Interviewer: The target is an NTF2 fold immunity protein domain-containing protein from Burkholderiaceae.

Target sequence: MSPIDRVKTFLRQMSEWETSFHAEKRSDAYKQDPNYRDQADRNAKSRLRTIFSENLSMKALNDLGAARLDTLGTGQPPEYDQAVLADTEAQSGSATNIEAVRQKGLKQRYRYTTIVEHDLPKIDDVSVWRGSSGKWERRHAI

Starting minibinder sequence: QSLDKMSEDQLMKEFRHQADQALFDNENGNKQLTRQLKQAQQQFKQLFLRFKKQGKQNEQQNKQQLERMFKQFQRRFL

Backbone model:
Amino acid sequence: MSPIDRVKTFLRQMSEWETSFHAEKRSDAYKQDPNYRDQADRNAKSRLRTIFSENLSMKALNDLGAARLDTLGTGQPPEYDQAVLADTEAQSGSATNIEAVRQKGLKQRYRYTTIVEHDLPKIDDVSVWRGSSGKWERRHAI
Amino acid sequence: QSLDKMSEDQLMKEFRHQADQALFDNENGNKQLTRQLKQAQQQFKQLFLRFKKQGKQNEQQNKQQLERMFKQFQRRFL
């Protein structure tokens, strides 16, 4: 599995999660039944934890994933509908940087940093390009 | 609906629910209102995450600030 494959897999799984949970929140059962809503939220959180455990390094799971598990935000258009820019792949020591661009809404640029953990590429960090400062800003949640 | 009895995590969960429903109710509405709702949602989320990193430090004051922001959201948008 290449670092590009890892980032593509993560983005696909996150986009599927985001779209599915967003649609669930719009359902009548979710709106009208607090017990159903609690169960749907627990299921969404459990699915997200599985995605994070598969794709994130141990550091990123603890530093970035935990925050996302606490908020469970979803958007329309989906945040994780991003195209990986394969020509941006660059080694930096033992890490690999790969950029992606959000496909809808503002064309936000993301930079994913992967490391090798237990012989597999894992996402270790994420940054967002800030046009106003001309710098990559590290995100506090994935 | 007793916001003052909710933990920070419960406030975030309830805020997400009400903010998402407000956005759904306005999906065919004014783009400016949609933008304002998304901005408020992001502001609440960022404050919650900042307070979560502080742990138990200032927990009661932080909860009261989240509660105040939630009530302001309700008055402005609901």

Designer: All structures and binding outcomes here are computed, and none has been tested by experiment.

Interviewer: What do p.Phe48Asn and p.Lys53Tyr do in the binder's second helix?

Designer: The mutant is predicted to bind much more weakly than the start. Binder Phe48 rests against target Asp70 and Thr71, and binder Lys53 hydrogen-bonds to target His140. Small, polar asparagine probably covers less of that surface, but the mutant has no reliable placement, so its contacts are unknown.

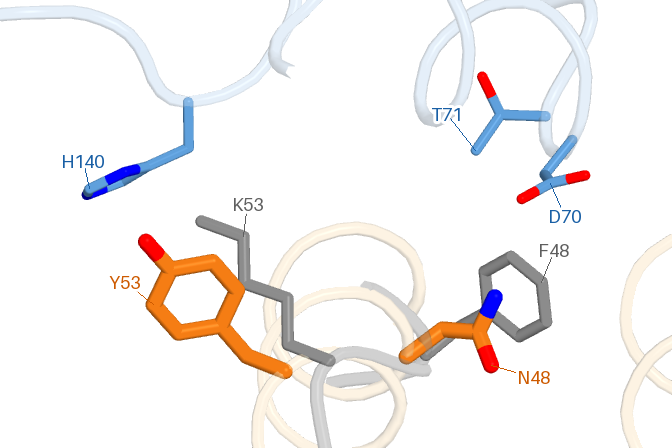
Substitutions p.Phe48Asn and p.Lys53Tyr on the earlier pose near target Asp70, Thr71 and His140, with old side chains gray, new ones orange and target residues blue. Dashes in these pictures mark polar contacts in a single prediction; the text counts only contacts that most of the models share.

Interviewer: What about p.Lys13Tyr, p.Phe24Ile and p.Leu49Met?

Designer: Predicted binding is far weaker than the start's, with no dependable pose. Binder Lys13 forms a salt bridge with target Asp38, which neutral tyrosine cannot do. Binder Phe24 lies across target His22, Lys25 and Arg26, while binder Leu49 meets target Ala67 and Thr71. Reshaping either could also contribute.

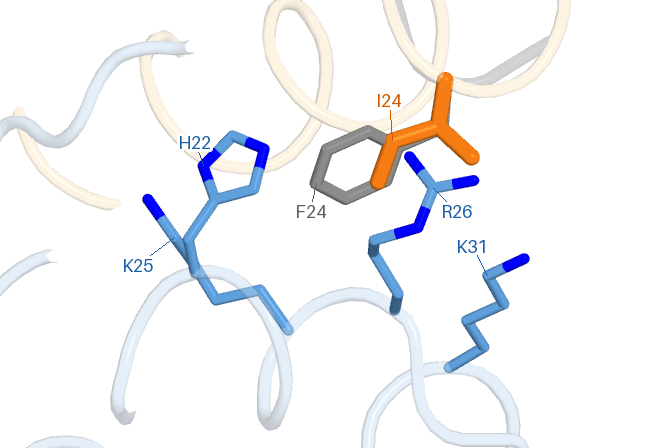
Substitution p.Phe24Ile on the earlier pose near target His22, Lys25, Arg26 and Lys31.

Interviewer: And p.Lys13Asn with p.Leu49Phe?

Designer: This pair is expected to hurt badly, and its position on the target is uncertain. Asparagine lacks the charge and reach of binder Lys13, while phenylalanine may crowd target Ala67 and Thr71. We keep the start.

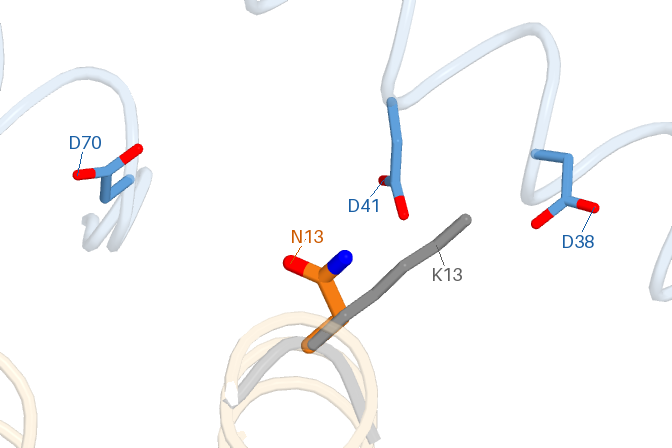
Substitution p.Lys13Asn on the earlier pose near target Asp38, Asp41 and Asp70.

Interviewer: How do p.Met12Ser and p.Arg16Lys fare in the first helix?

Designer: They underperform the start severely in silico, leaving no trustworthy pose. Binder Met12 touches target Thr71. Binder Arg16 pairs with target Asp41, hydrogen-bonds to the Thr71 backbone and leans on Leu72. Lysine keeps the charge but may not serve all those partners, and serine offers little nonpolar surface.

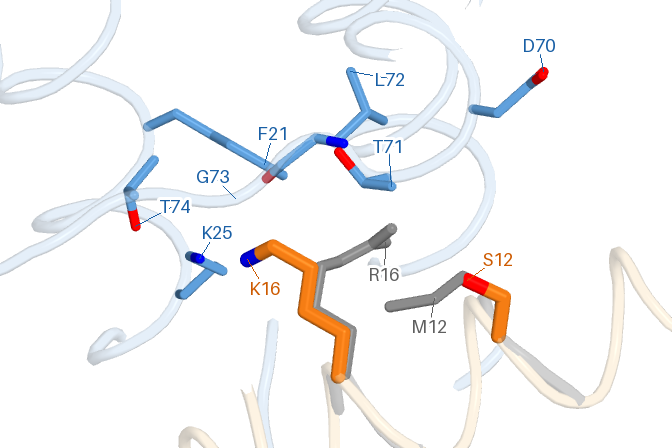
Substitutions p.Arg16Lys and p.Met12Ser on the earlier pose near target Lys25, Thr71 and Leu72.

Interviewer: What happens with p.Gln21Met, p.Phe24Leu and p.Lys45Arg?

Designer: The mutant is predicted to bind much worse than the start, and its pose shifts. Binder Met21 touches target Tyr30 and Lys31 but loses glutamine's hydrogen bond to the target Lys25 backbone. Binder Leu24 keeps phenylalanine's partners, and Arg45, like the lysine, meets target Thr71.

Elsewhere, binder His17 and Glu27 gain hydrogen bonds to target Arg37 and His22, respectively. However, binder Met12 leaves target Thr71, and binder Arg16, though now resting against Thr71, loses its backbone hydrogen bond and its contact with target Leu72. Those losses may outweigh the gains.

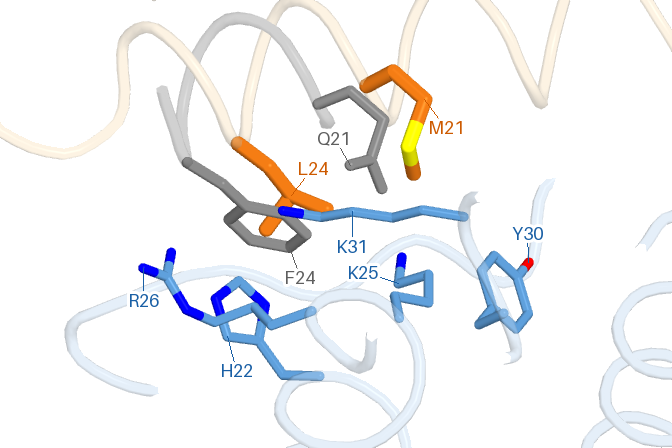
Substitutions p.Phe24Leu and p.Gln21Met near target His22, Lys25, Arg26, Tyr30 and Lys31.

Interviewer: Suppose the substitutions are p.Lys13Val and p.Lys45His.

Designer: Predicted binding is much weaker than the start's, and no clear pose emerges. Valine cannot form a salt bridge with target Asp38, and it suits helices less well than lysine. Histidine may also fit target Thr71 less comfortably than flexible binder Lys45.

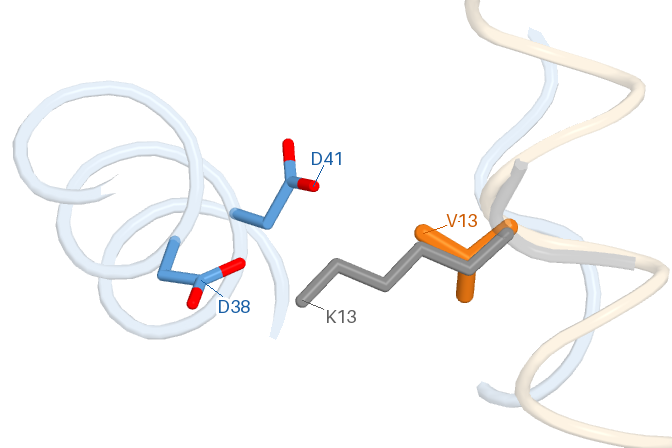
Substitution p.Lys13Val on the earlier pose near target Asp38 and Asp41.

Interviewer: What comes of p.Arg16Gln, p.Asp20Glu and p.Leu49His?

Designer: They are expected to hurt greatly relative to the start, with the placement unresolved. Glutamine removes the charge facing target Asp41. Binder Asp20 forms a salt bridge with target Lys25, and longer glutamate might alter that geometry. Histidine brings polarity beside target Ala67. Any of these could be responsible.

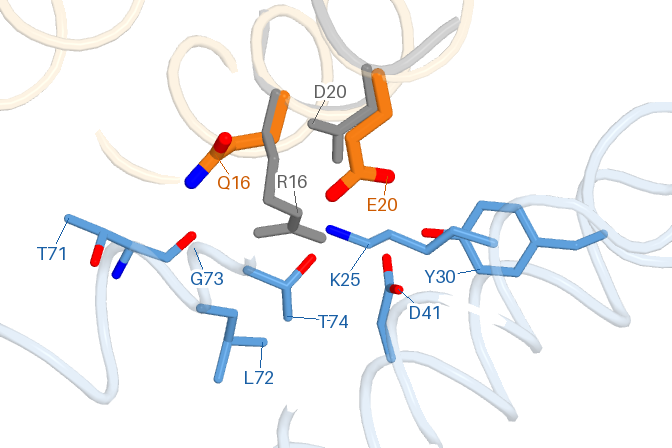
Substitutions p.Arg16Gln and p.Asp20Glu on the earlier pose near target Lys25, Asp41 and Thr71.

Interviewer: How about the aromatic set p.Phe24Trp, p.Phe48Tyr and p.Leu49Phe?

Designer: It falls far behind the start in silico and has no convincing pose. Every side chain grows, one beside target His22, Lys25 and Arg26, the others around target Thr71. Those surfaces may lack room for the added bulk.

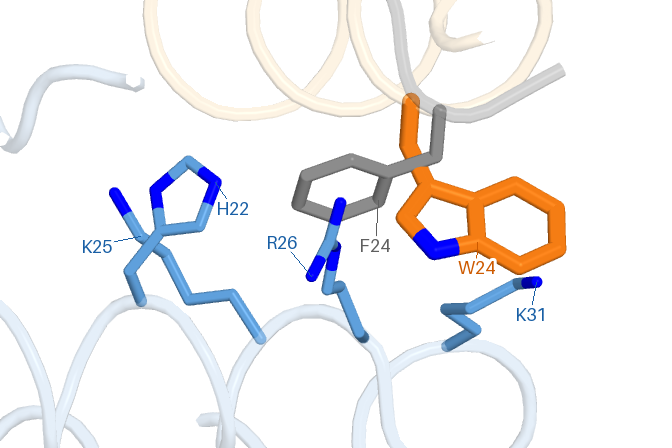
Substitution p.Phe24Trp near target His22, Lys25, Arg26 and Lys31.

Interviewer: And p.Phe48Asn paired with p.Lys53Ala?

Designer: This mutant is predicted to bind far more weakly than the start, again without a reliable pose. Alanine cannot hydrogen-bond to target His140 through its side chain. Losing the binder's ring against target Asp70 and Thr71 is also suspect, but both mutants with Asn48 change Lys53 too, so the effects stay entangled.

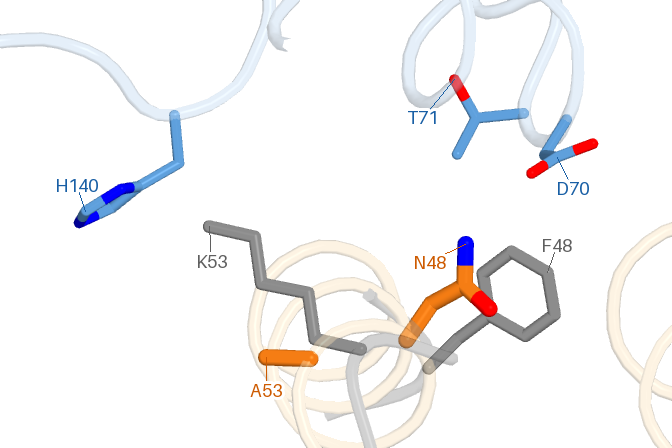
Substitutions p.Phe48Asn and p.Lys53Ala on the earlier pose near target Asp70, Thr71 and His140.

Interviewer: What do p.Lys13Tyr, p.Lys38Arg and p.Phe48Tyr give?

Designer: Much weaker predicted binding than the start, and an uncertain placement. Binder Lys38 hydrogen-bonds to the backbone of target Gln76, which arginine could do in principle. Likelier explanations are the missing charge opposite target Asp38 or the added hydroxyl near target Asp70 and Thr71.

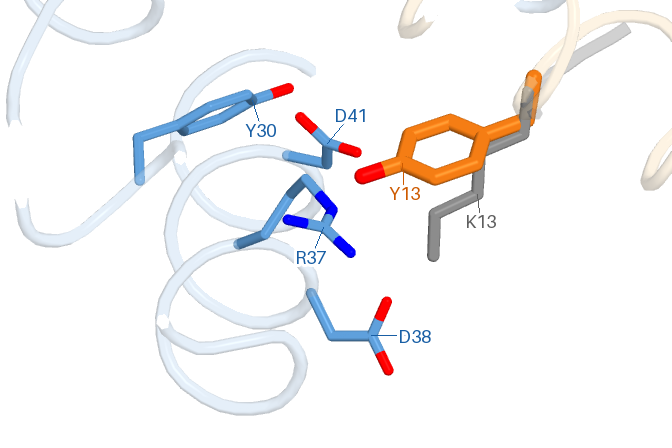
Substitution p.Lys13Tyr on the earlier pose near target Arg37, Asp38 and Asp41.

Interviewer: What about p.Arg16Lys with p.Lys53Ser?

Designer: The pair is predicted to bind far worse, so the start remains the best design so far. Without a dependable pose, I can only suggest that lysine misses the hydrogen-bonding geometry of arginine's broad tip. Serine may also be too short to reach target His140.

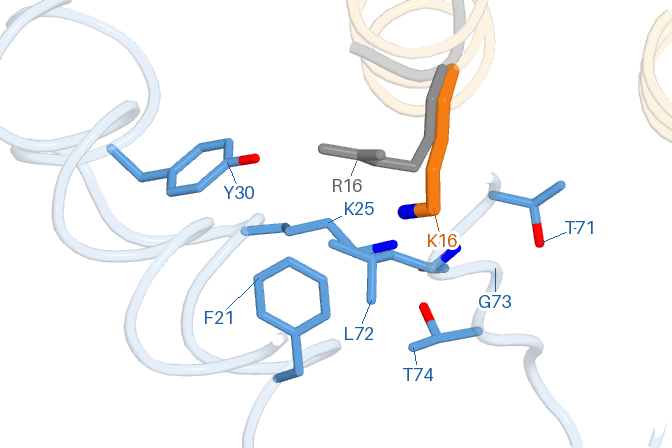
Substitution p.Arg16Lys on the earlier pose near target Lys25, Thr71 and Leu72.

Interviewer: How does a mutant with p.His17Phe and p.Gln42Arg compare?

Designer: It is predicted to bind more tightly than the start. In the first helix, binder His17 touches only target Arg37, whereas Phe17 also reaches target Tyr30 and Lys31. A nonpolar ring plausibly suits tyrosine and the hydrocarbon stems of lysine and arginine. Binder Arg16 also no longer sits close to the like charge of target Lys25.

Binder position 42, in the second helix, makes no lasting target contact either way. Phe17 is thus the likelier contributor, though it is not tested alone. Both substitutions carry forward into the new best design so far.

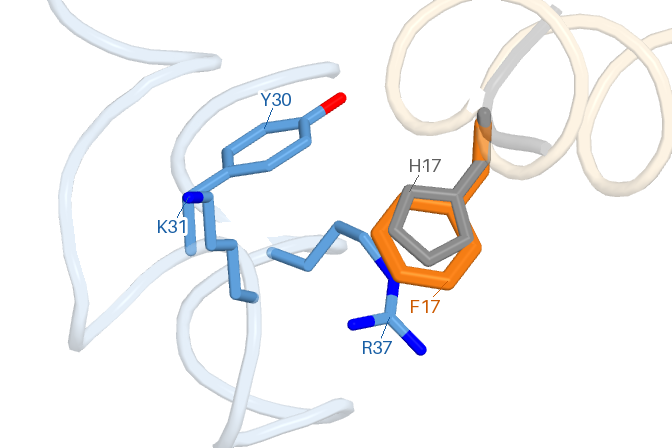
Substitution p.His17Phe near target Tyr30, Lys31 and Arg37.

Interviewer: On that background, what do p.Phe24Val and p.Lys38Tyr do?

Designer: They are expected to hurt. Binder Val24 keeps target Arg26 but loses His22 and Lys25, probably because it is too small to span them. Binder Tyr38 preserves the hydrogen bond to the target Gln76 backbone. A new salt bridge from binder Asp25 to target Lys31 and a hydrogen bond from binder Glu27 to target His22 apparently do not compensate.

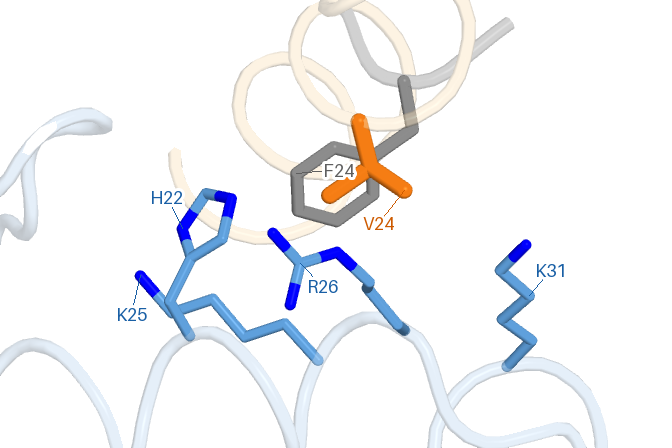
Substitution p.Phe24Val near target His22, Lys25, Arg26 and Lys31.

Interviewer: And p.Gln10Asp, p.Lys31Arg and p.Glu67Ala?

Designer: The mutant underperforms the best design so far in silico. None of these binder positions, one in each helix, ordinarily holds a steady target contact. Asp10 now touches and hydrogen-bonds to target His140, but the binder adopts a different pose, so that bond is not simply added to the existing interface.

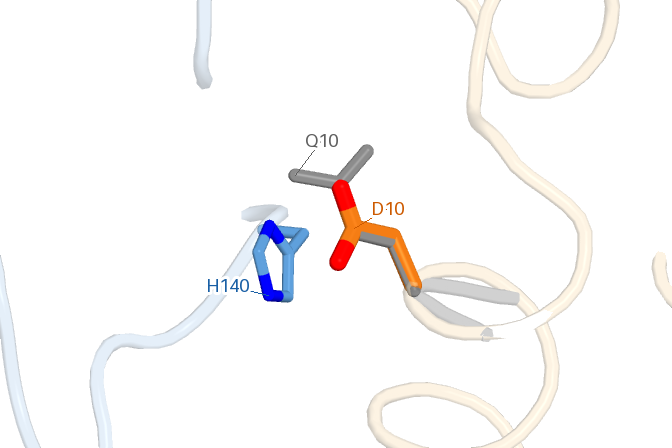
Substitution p.Gln10Asp near target His140, with the old binder laid onto the new pose.

Interviewer: What is the effect of p.Arg16Pro with p.Lys45Thr?

Designer: Predicted binding is far weaker than for the best design so far, with no credible pose. Proline removes the arginine that engages target Asp41, Thr71 and Leu72, and it probably disrupts the first helix. Threonine also shortens the binder's reach toward target Thr71.

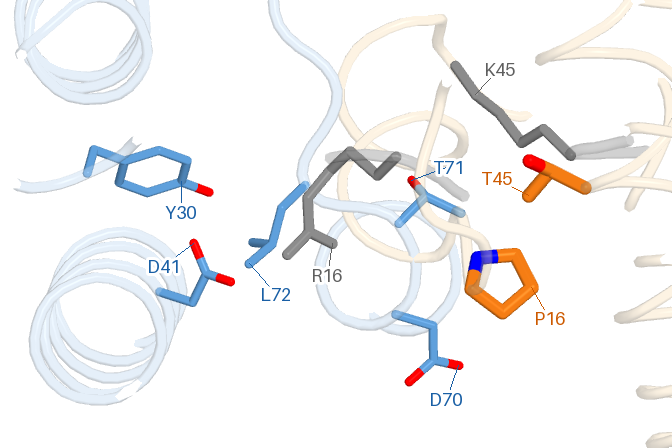
Substitutions p.Arg16Pro and p.Lys45Thr on the earlier pose near target Asp41, Thr71 and Leu72.

Interviewer: How do p.Leu23Ile, p.Gln57Lys and p.Gln60Glu fare?

Designer: This mutant is predicted to bind better, and it becomes the best design so far with all its substitutions. They lie in the binder's first helix, a loop and the third helix, respectively, without steady target contact before or after. Binder Lys13 gains contact with target Asp41, while binder Arg16 again approaches the like charge of target Lys25. The contacts do not clearly explain the gain.

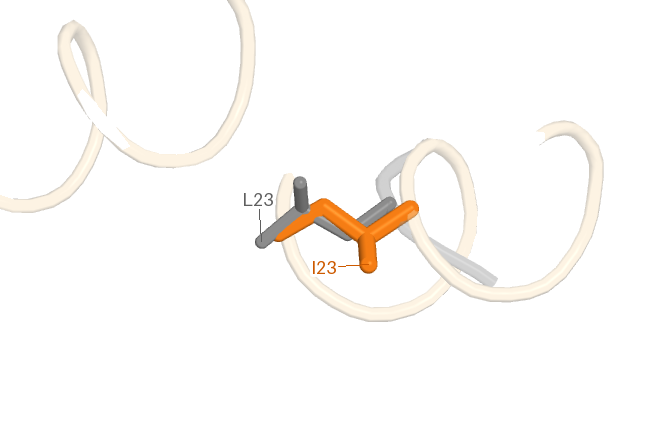
Substitution p.Leu23Ile, with no target residue close enough to draw.

Interviewer: From there, what about p.Ser7Thr and p.Gln41Lys?

Designer: They underperform by a wide margin in silico, and the pose changes. Binder position 7 is in a loop and position 41 in the second helix. Neither holds a steady target contact in either design, so direct contacts leave this unexplained.

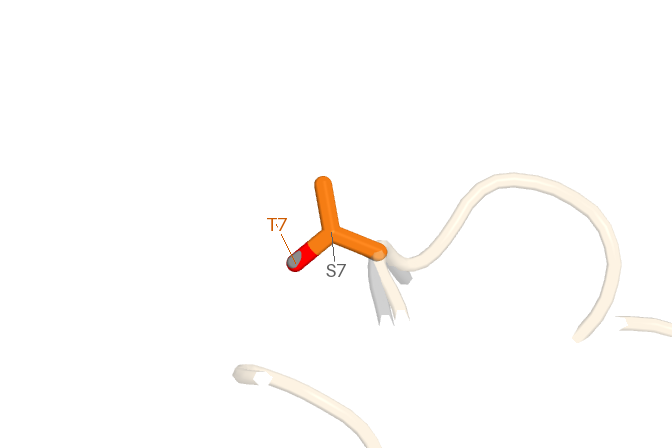
Substitution p.Ser7Thr, with the old binder laid onto the new pose and no target residue close enough to draw.

Interviewer: And p.Lys5Gln, p.Leu33Val and p.Arg76Gln?

Designer: Predicted binding is essentially unchanged. These binder residues, in a loop and the second and third helices, make no consistent target contact before or after, which fits a neutral result. The substitutions are not carried forward.

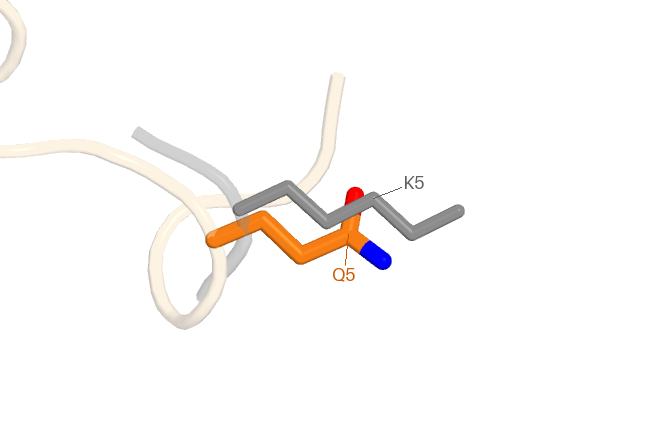
Substitution p.Lys5Gln, with no target residue close enough to draw.

Interviewer: What happens with p.Lys13Leu and p.Glu27Leu?

Designer: The mutant is predicted to bind much more weakly than the best design so far and cannot be placed reliably. Binder Lys13 pairs with target Asp38 and touches Asp41, while binder Glu27, in a loop, pairs with target Arg26. Leucine can form neither salt bridge, which plausibly explains the drop.

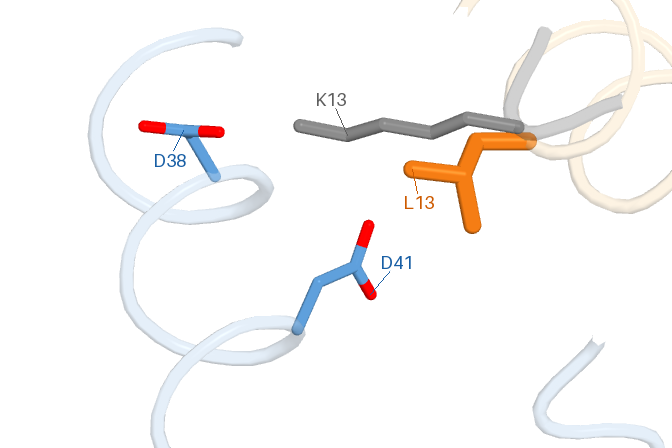
Substitution p.Lys13Leu on the earlier pose near target Asp38 and Asp41.

Interviewer: Which design is best overall?

Designer: The one carrying p.His17Phe, p.Leu23Ile, p.Gln42Arg, p.Gln57Lys and p.Gln60Glu. Its predicted binding is far stronger than the start's, and its interface is modeled with confidence.

Final sequence: QSLDKMSEDQLMKEFRFQADQAIFDNENGNKQLTRQLKQAQRQFKQLFLRFKKQGKKNEEQNKQQLERMFKQFQRRFL

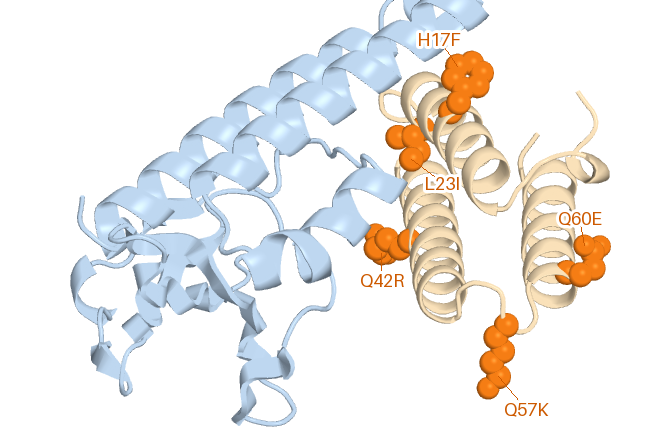
The whole final complex, with the target pale blue, the binder pale orange and side chains that differ from the start as orange spheres.

Interviewer: So what does this target want from a binder?

Designer: The predictions favor nonpolar contact combined with matched charges. In the binder's first helix, they favor Phe17 against target Tyr30, Lys31 and Arg37, and Phe24 across target His22, Lys25 and Arg26. Binder Met12, Phe48, Leu49 and the stem of Lys45 surround target Thr71.

For charges, they favor binder Lys13 opposite target Asp38, and binder Arg16 pairing with target Asp41 while hydrogen-bonding to the Thr71 backbone. Binder Asp20 and Glu27 complement target Lys25 and Arg26, and binder Lys52 complements target Asp70. Binder Gln21 supplies a hydrogen bond to the target Lys25 backbone.

They argue against neutralizing binder position 13, replacing Arg16 even with lysine, or resizing the side chains at 24, 48 and 49. Since substitutions always come in groups, these preferences are inferences. Positions outside the interface also deserve care, because changes there can help, hurt or leave predicted binding much the same.